A Nanobody Against a Cupin Domain Protein, Studied Swap by Swap

The target is the (S)-ureidoglycine aminohydrolase cupin domain-containing protein from Actinomycetes.

Target sequence: MRKSQIDATEYEPFLEDGQQLGEVHWLRQSSGAEVVHLAGVWRISPEEAPESFEYPFETEETIHVLEGSVTIDVPGAEPLFLTEGDIASFTKGTVSTWTVQAPFRKFFVCS

Starting nanobody, numbered sequentially like the target: EVQLVESGGGLVQAGGSLRLSCVASGIDIEDDDLAWYRQPPGNERDWVATIAGDKIYYADSVKGRFTVSRDNAKNTLYLQMNSLEPEDTATYYCWDYYEYIWGQGTLVTVSS

In silico complex, binder last:
Amino acid sequence: MRKSQIDATEYEPFLEDGQQLGEVHWLRQSSGAEVVHLAGVWRISPEEAPESFEYPFETEETIHVLEGSVTIDVPGAEPLFLTEGDIASFTKGTVSTWTVQAPFRKFFVCS
Amino acid sequence: EVQLVESGGGLVQAGGSLRLSCVASGIDIEDDDLAWYRQPPGNERDWVATIAGDKIYYADSVKGRFTVSRDNAKNTLYLQMNSLEPEDTATYYCWDYYEYIWGQGTLVTVSS
């Protein structure tokens, strides 16, 4: 059993292809014989945010936007706009492009 | 099968030093992003340091005292811990960001 808070202050670098892309506060970082479980809060500041970035969904992922907004583009679909309070879920294998309006924070669960 | 095996833990007095090893098998350590975490007795696992390519990141609580390195020929990640404090007492774990696996841990006890 693990507990944290959305307002947690302990973050570590989040790495994408060996480069820092924001920061993460982990709630769960576990693996089992069959299933990966990752969960936490991801944040990115205006100073760190690129204009856009590619984000392949390597797992099933569900998010809850806590702060800021994002436009998520998936080839062949209408752009998805999410703002504070929105929730969304994505299928493993979806390739996306994210345009965040920082400061941005999301709670996420990957499985 | 991918495995991470930590070693080098033990009992040390405050102000002392230890070097931990994490030996990997089933992967090339050079190709992966890896981390050290620690779990103090009765507490949650805390991030210590991450190595990704040529970049190394440290938690504020260990900066200047701990150093991460790797030896690709031995497929081993190291954590050099200097100026140890009782608050550094914990089980230390490796984590692989691509394989999503933990090692089994090595216990470090720092006595005053």

All structures here are computed models, and whether each swap strengthens or weakens binding is likewise a computational prediction that no experiment has checked.

1. The first mutant carries two swaps, A52G in CDR2 and Y98N in CDR3, and it scores above the template, which at this point is the starting nanobody. Residue 52 lies lightly against the target's L15 and G18, as alanine and as glycine alike. Y98 has only a slight contact with G18, and N98 has no lasting one. The gains appear at unchanged binder residues: the D33 side chain now hydrogen-bonds to the backbone of G18, Y57 reaches Q20, and Y100 hydrogen-bonds to E58. The two swaps came together, so the credit cannot be divided. This mutant becomes the template.

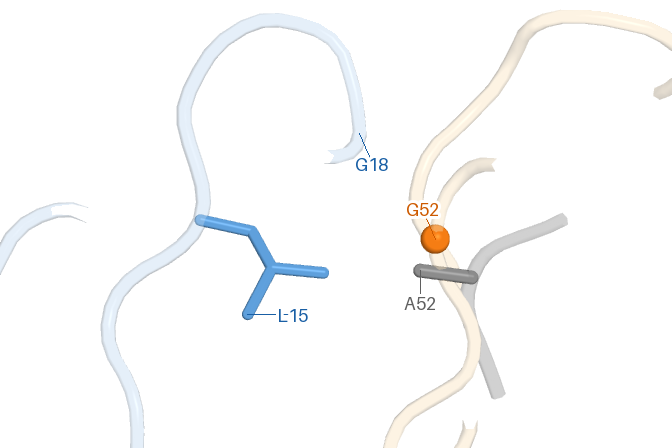
A52G beside the target's L15 and G18, with the old side chain in gray, the new one in orange and the target's residues in blue. These views use one predicted model apiece and draw its polar contacts as dashes; the text follows the consensus of the predictions, so the two can differ.

2. The next mutant pairs D33Q in CDR1 with W95D in CDR3, and its computed binding goes down by a large margin. In the template, D33 rests against the target's L15 and hydrogen-bonds to the backbone of G18, while W95 covers Q29 and L38. In the mutant the nanobody is modelled in a different place: Q33 now meets the target's V74, P75 and V95, and D95 has no steady partner. One inference is that a small, charged aspartate cannot replace the broad tryptophan surface, but the pair does not show which swap does the harm. The template stays.

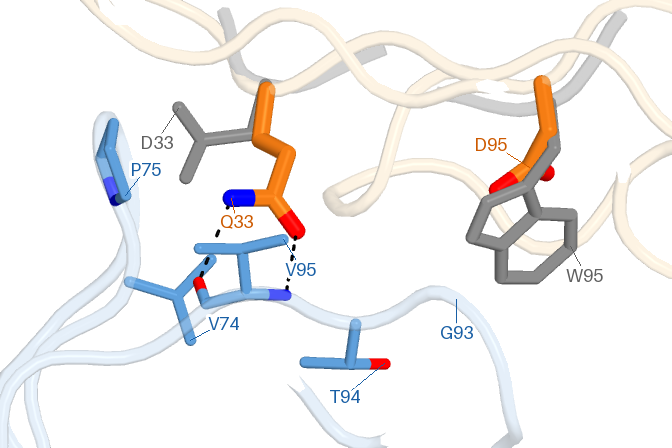
D33Q and W95D near the target's V74, P75, G93, T94 and V95, with the old binder laid onto the new pose.

3. Y100L, a single swap in CDR3, leaves the score about where it was. Y100 lies against the target's V36, L38 and T59 and hydrogen-bonds to E58. L100 gives up those contacts and instead makes a hydrogen bond from its own backbone to S31. Nearby, Y57 loses Q20 and W95 loses L38. On contacts alone one might expect a clear loss, and the model does not explain why the score holds level. The template is kept.

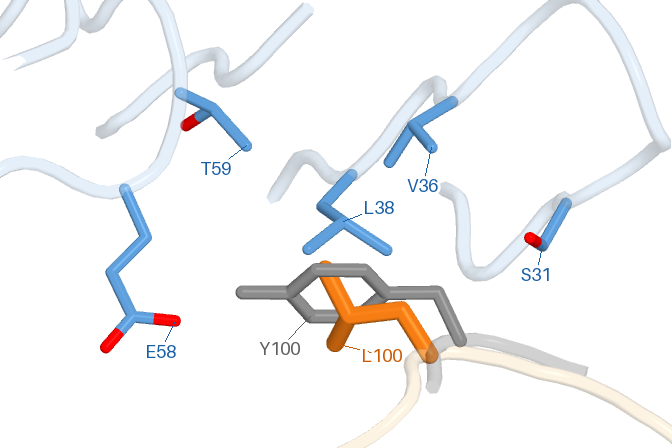
Y100L near the target's S31, V36, L38, E58 and T59.

4. Y97K, also in CDR3, is superior by the score. Y97 makes one hydrogen bond to the target's E12. K97 lies along F14, hydrogen-bonds to the backbone of L15 and forms a salt bridge with E16, a natural pairing of opposite charges. A flexible, polar side chain may suit this spot better than a tyrosine ring, though that is an inference. This mutant becomes the new template, with lysine at 97.

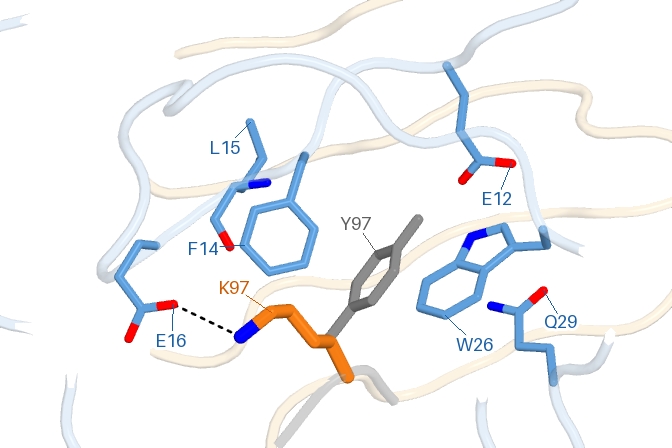
Y97K near the target's E12, F14, L15, E16, W26 and Q29.

5. Y57S in CDR2 and W95Y in CDR3 are made together, and the mutant scores below the template. Y57 touches the target's P13, L15 and Q20, while S57 keeps only P13. W95 covers Q29 and L38, while Y95 keeps only Q29. K97 also shifts, leaving F14, L15 and E16 for a salt bridge with E12, and K55 gains a hydrogen bond to Q20. Both new side chains are smaller than the old ones, so lost contact surface is a reasonable inference, but the two effects cannot be separated. The template does not change.

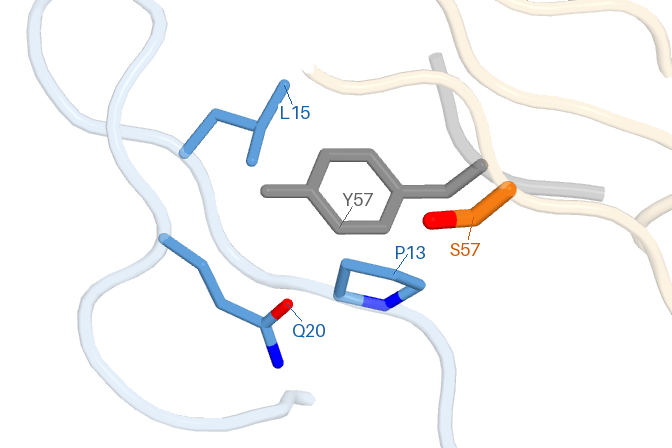
Y57S near the target's P13, L15 and Q20.

6. D33F in CDR1 and Y100I in CDR3 together give a large predicted loss. In the template, D33 holds L15 and the backbone of G18, while Y100 touches V36 and L38, hydrogen-bonds to E58 and bonds through its own backbone to S31. For the mutant, the model settles on no trustworthy placement, so there are no new contacts to interpret and no way to say which swap matters more. The template carries on.

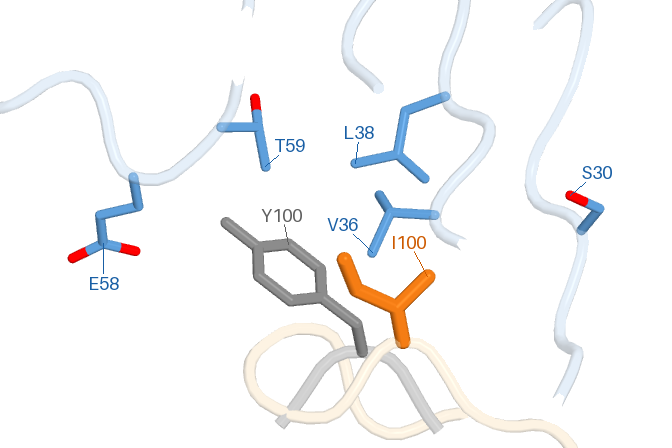
Y100I near the target's S30, V36, L38, E58 and T59.

7. K97N in CDR3 is expected neither to help nor to hurt: it scores level with the template. K97 has its contact with F14, its hydrogen bond to the backbone of L15 and its salt bridge with E16. N97 has only light contacts with F14, L15 and W26, and Y100 loses its hydrogen bond to E58. The salt bridge therefore looks less decisive than its chemistry suggests, and the contacts do not show what makes up for its loss. Lysine stays in the template.

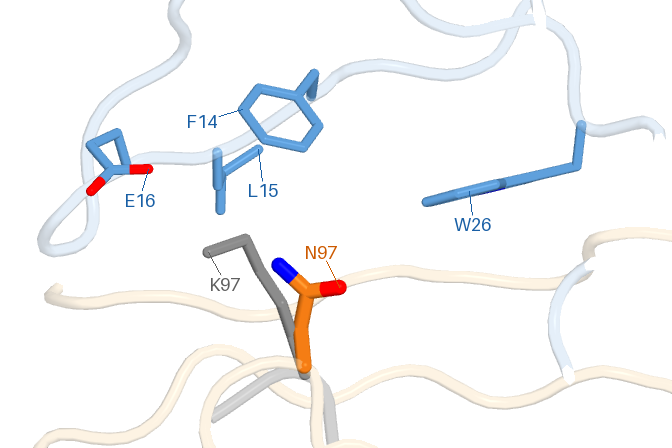
K97N near the target's F14, L15, E16 and W26.

8. G52L and G53Y, neighbors in CDR2, together put the mutant far below the template by the score. Both glycines sit close to the target with only slight contacts, G52 with L15 and G18, and G53 with G18. The mutant has no reliable modelled pose. Two larger side chains may simply not fit in so tight a space, but this is an inference, and neither swap is tested alone here. The template keeps both glycines.

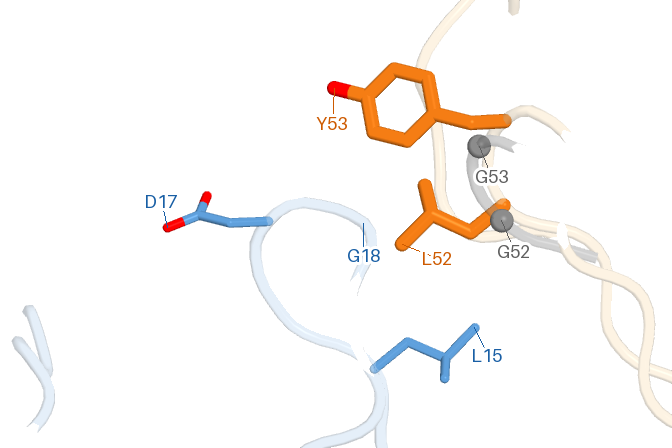
G52L and G53Y near the target's L15, D17 and G18.

9. D33F, now made alone in CDR1, is expected to hurt binding badly. F33 actually touches more of the target than D33 does, lying against L15, E16, D17 and G18. What goes missing is the hydrogen bond from the D33 side chain to the backbone of G18, which phenylalanine has no polar group to make. Y57 also loses Q20, and K97 loses its bond to the backbone of L15. The likely lesson is that the polar contact counts for more here than added surface. The template retains D33.

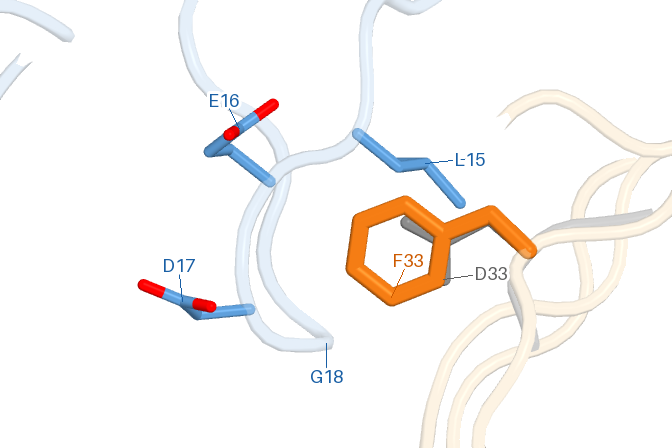
D33F near the target's L15, E16, D17 and G18.

10. With D33W in CDR1 and K97Y in CDR3, computed binding goes down steeply. The swaps put at risk D33's contacts with L15 and G18 and K97's contacts with F14, L15 and E16. No dependable pose emerges, so the fate of those contacts is unknown and the blame cannot be assigned. The template is unchanged.

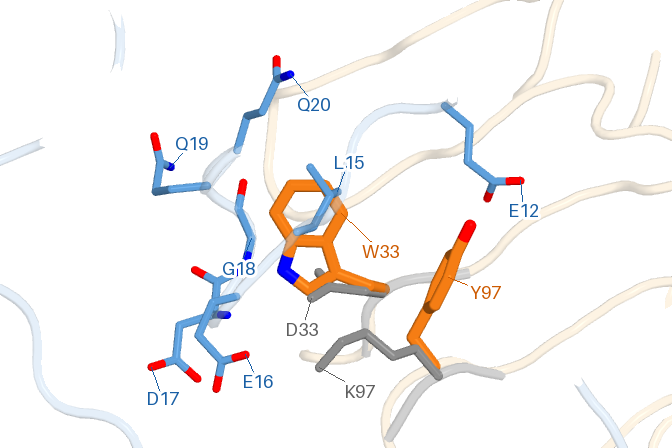
D33W and K97Y near the target's E12, L15, E16, D17, G18, Q19 and Q20, with the mutant laid onto the template's pose.

11. Y57F in CDR2 and Y100L in CDR3, made together, bring a predicted gain. F57 keeps all of Y57's neighbors, P13, L15 and Q20. L100 gives up L38 and E58 but keeps V36 and the backbone hydrogen bond to S31, and adds a backbone-to-backbone hydrogen bond with G32. W95 gains contact with the target's W26 and a hydrogen bond to S31. Y100L alone made little difference on an earlier template, but Y57F is not tested alone, so the gain belongs to the pair. This mutant becomes the template.

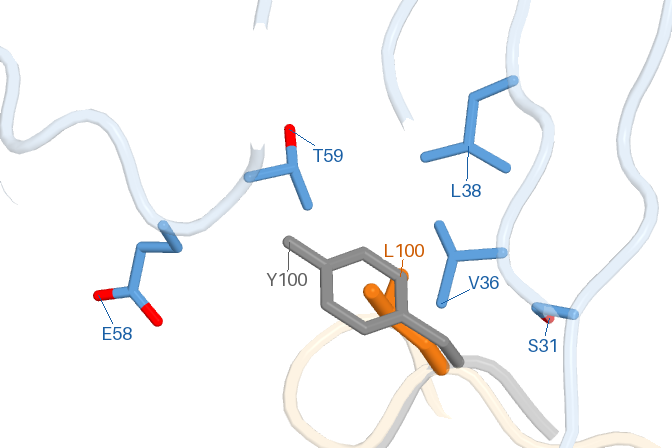
Y100L near the target's S31, V36, L38, E58 and T59.

12. W95Q in CDR3 is inferior by the score. W95 spreads over the target's W26 and Q29 and hydrogen-bonds to S31, whereas Q95 makes only a hydrogen bond to Q29. Around it, D33 loses its bond to the backbone of D17, Y37 loses its contact with the side of Q29, and K97 leaves F14 while gaining a salt bridge with E12. Glutamine lacks the wide aromatic face of tryptophan, which probably accounts for part of the loss. The template holds on to W95.

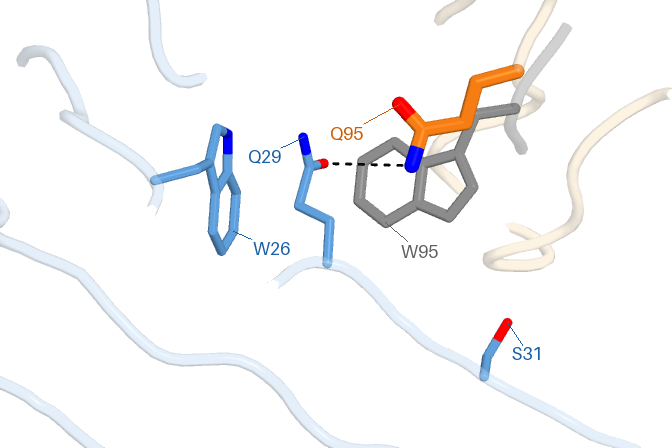
W95Q near the target's W26, Q29 and S31.

13. L100Q in CDR3 falls far below the template by the score. Q100 keeps the backbone hydrogen bond to S31 but loses the one with G32 and the contact with V36. W95 comes away from W26 and Q29 as well. A polar glutamine is a poor match for the greasy side chain of V36, a plausible reason for the drop. The template keeps L100.

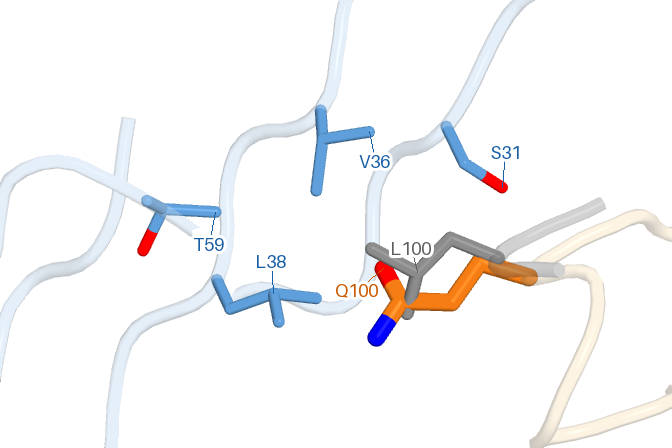
L100Q near the target's S31, V36, L38 and T59.

14. K97W in CDR3 brings a large predicted loss. W97 still touches F14 and adds W26, but the contact with L15, the hydrogen bond to its backbone and the salt bridge with E16 all go. Y37 loses Q29, and W95 loses W26 and S31. Since asparagine, also uncharged, scored level with lysine on an earlier template, the bulk of tryptophan is a likelier culprit than the missing charge. The template remains as it was.

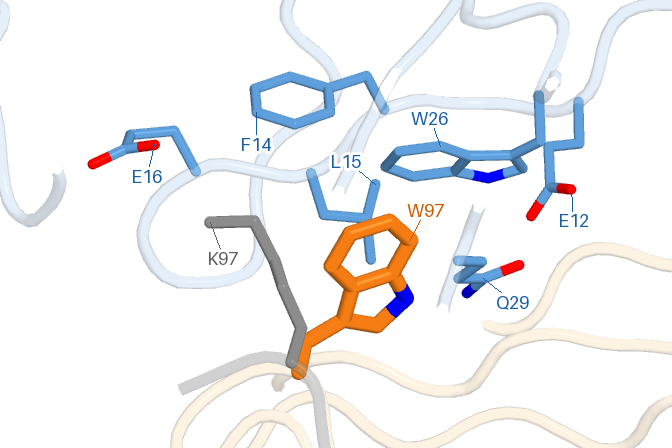
K97W near the target's E12, F14, L15, E16, W26 and Q29.

15. D54Y and F57L, both in CDR2, are together expected to hurt. D54 has a slight contact with the target's Q19, and Y54 has none that lasts. F57 covers P13, L15 and Q20, but L57 keeps only P13. Leucine lacks the flat ring of phenylalanine, which may explain the lost coverage, though the part played by D54Y remains open. The template is retained.

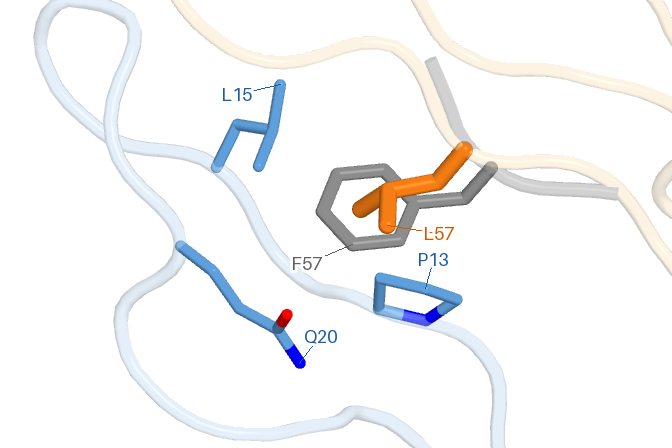
F57L near the target's P13, L15 and Q20.

16. G52L in CDR2, this time alone, sends computed binding down sharply. L52 makes fuller contact with L15 and G18 than glycine does. Yet D33 loses its hydrogen bonds to the backbones of D17 and G18, and W95 loses its contact with Q29. The larger side chain probably crowds the neighboring contacts, costing more than it adds. Glycine stays in the template.

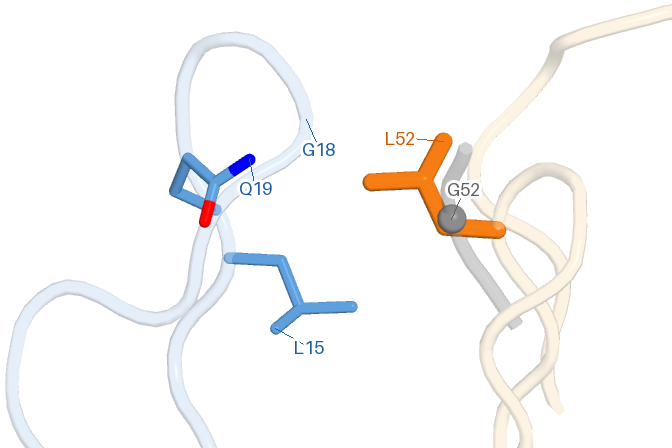
G52L near the target's L15, G18 and Q19.

17. D33E in CDR1 and D54L in CDR2 together score far below the template. E33 keeps the negative charge and the contact with L15, but loses both backbone hydrogen bonds, to D17 and G18. L54 has no steady contact in place of D54's slight one with Q19. L100 gains L38, while Y37 loses Q29 and W95 loses W26 and S31. Glutamate's extra length may spoil the fit at 33, but D54L could also contribute. The template stands.

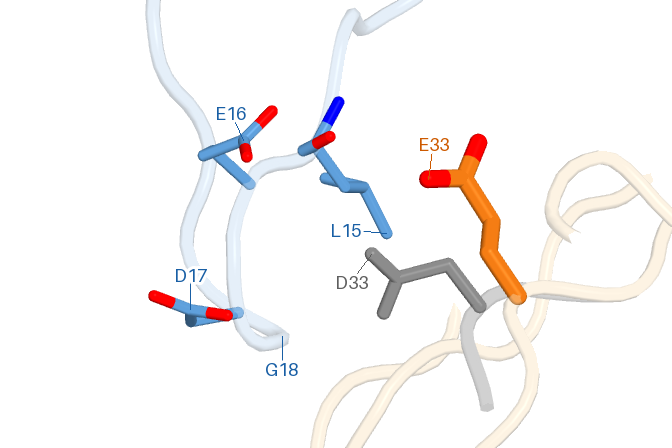
D33E near the target's L15, E16, D17 and G18.

The best design is therefore the mutant from paragraph 11, which carries A52G, Y57F, Y97K, Y98N and Y100L. It scores far above the starting nanobody, and its modelled interface is a confident one.

Final nanobody: EVQLVESGGGLVQAGGSLRLSCVASGIDIEDDDLAWYRQPPGNERDWVATIGGDKIFYADSVKGRFTVSRDNAKNTLYLQMNSLEPEDTATYYCWDKNELIWGQGTLVTVSS

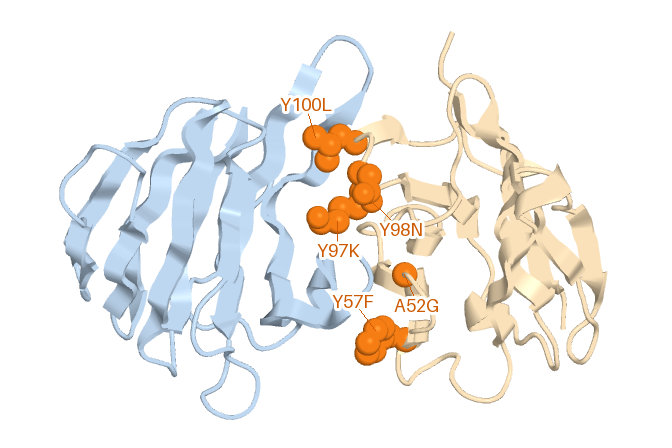
The whole final complex, with the target in pale blue, the binder in pale orange, and the side chains that differ from the start as orange spheres.

What this target wants from a binder

The predictions favor a short, acidic side chain at 33, where aspartate can reach the backbones of the target's D17 and G18. All four replacements fall in heavily losing mutants, although only phenylalanine was tried alone. Position 52 favors glycine: leucine alone costs a great deal, even while touching more of the target.

Position 57 favors an aromatic ring over P13, L15 and Q20. Serine and leucine both lose coverage there, but each came with a second swap. Position 95 favors tryptophan against W26 and Q29. Glutamine alone is worse, and aspartate and tyrosine appear only in losing pairs.

Position 97 favors a flexible or small polar side chain near F14, L15 and E16. Lysine beats tyrosine, asparagine roughly equals lysine, and tryptophan is far worse. Position 100 accepts leucine against V36, with its backbone bonded to S31 and G32. Tyrosine was about as good on an earlier template, while glutamine is best avoided.

The framework residues Y37, E44, W47 and W102 also touch the target, at E12, P13, Q29, S31 and R2, but none was varied, so their importance is untested. In general, the predictions favor keeping the polar bonds of D33 and the aromatic cover of W95, and warn against adding bulk at 33, 52 or 97 merely to gain contact.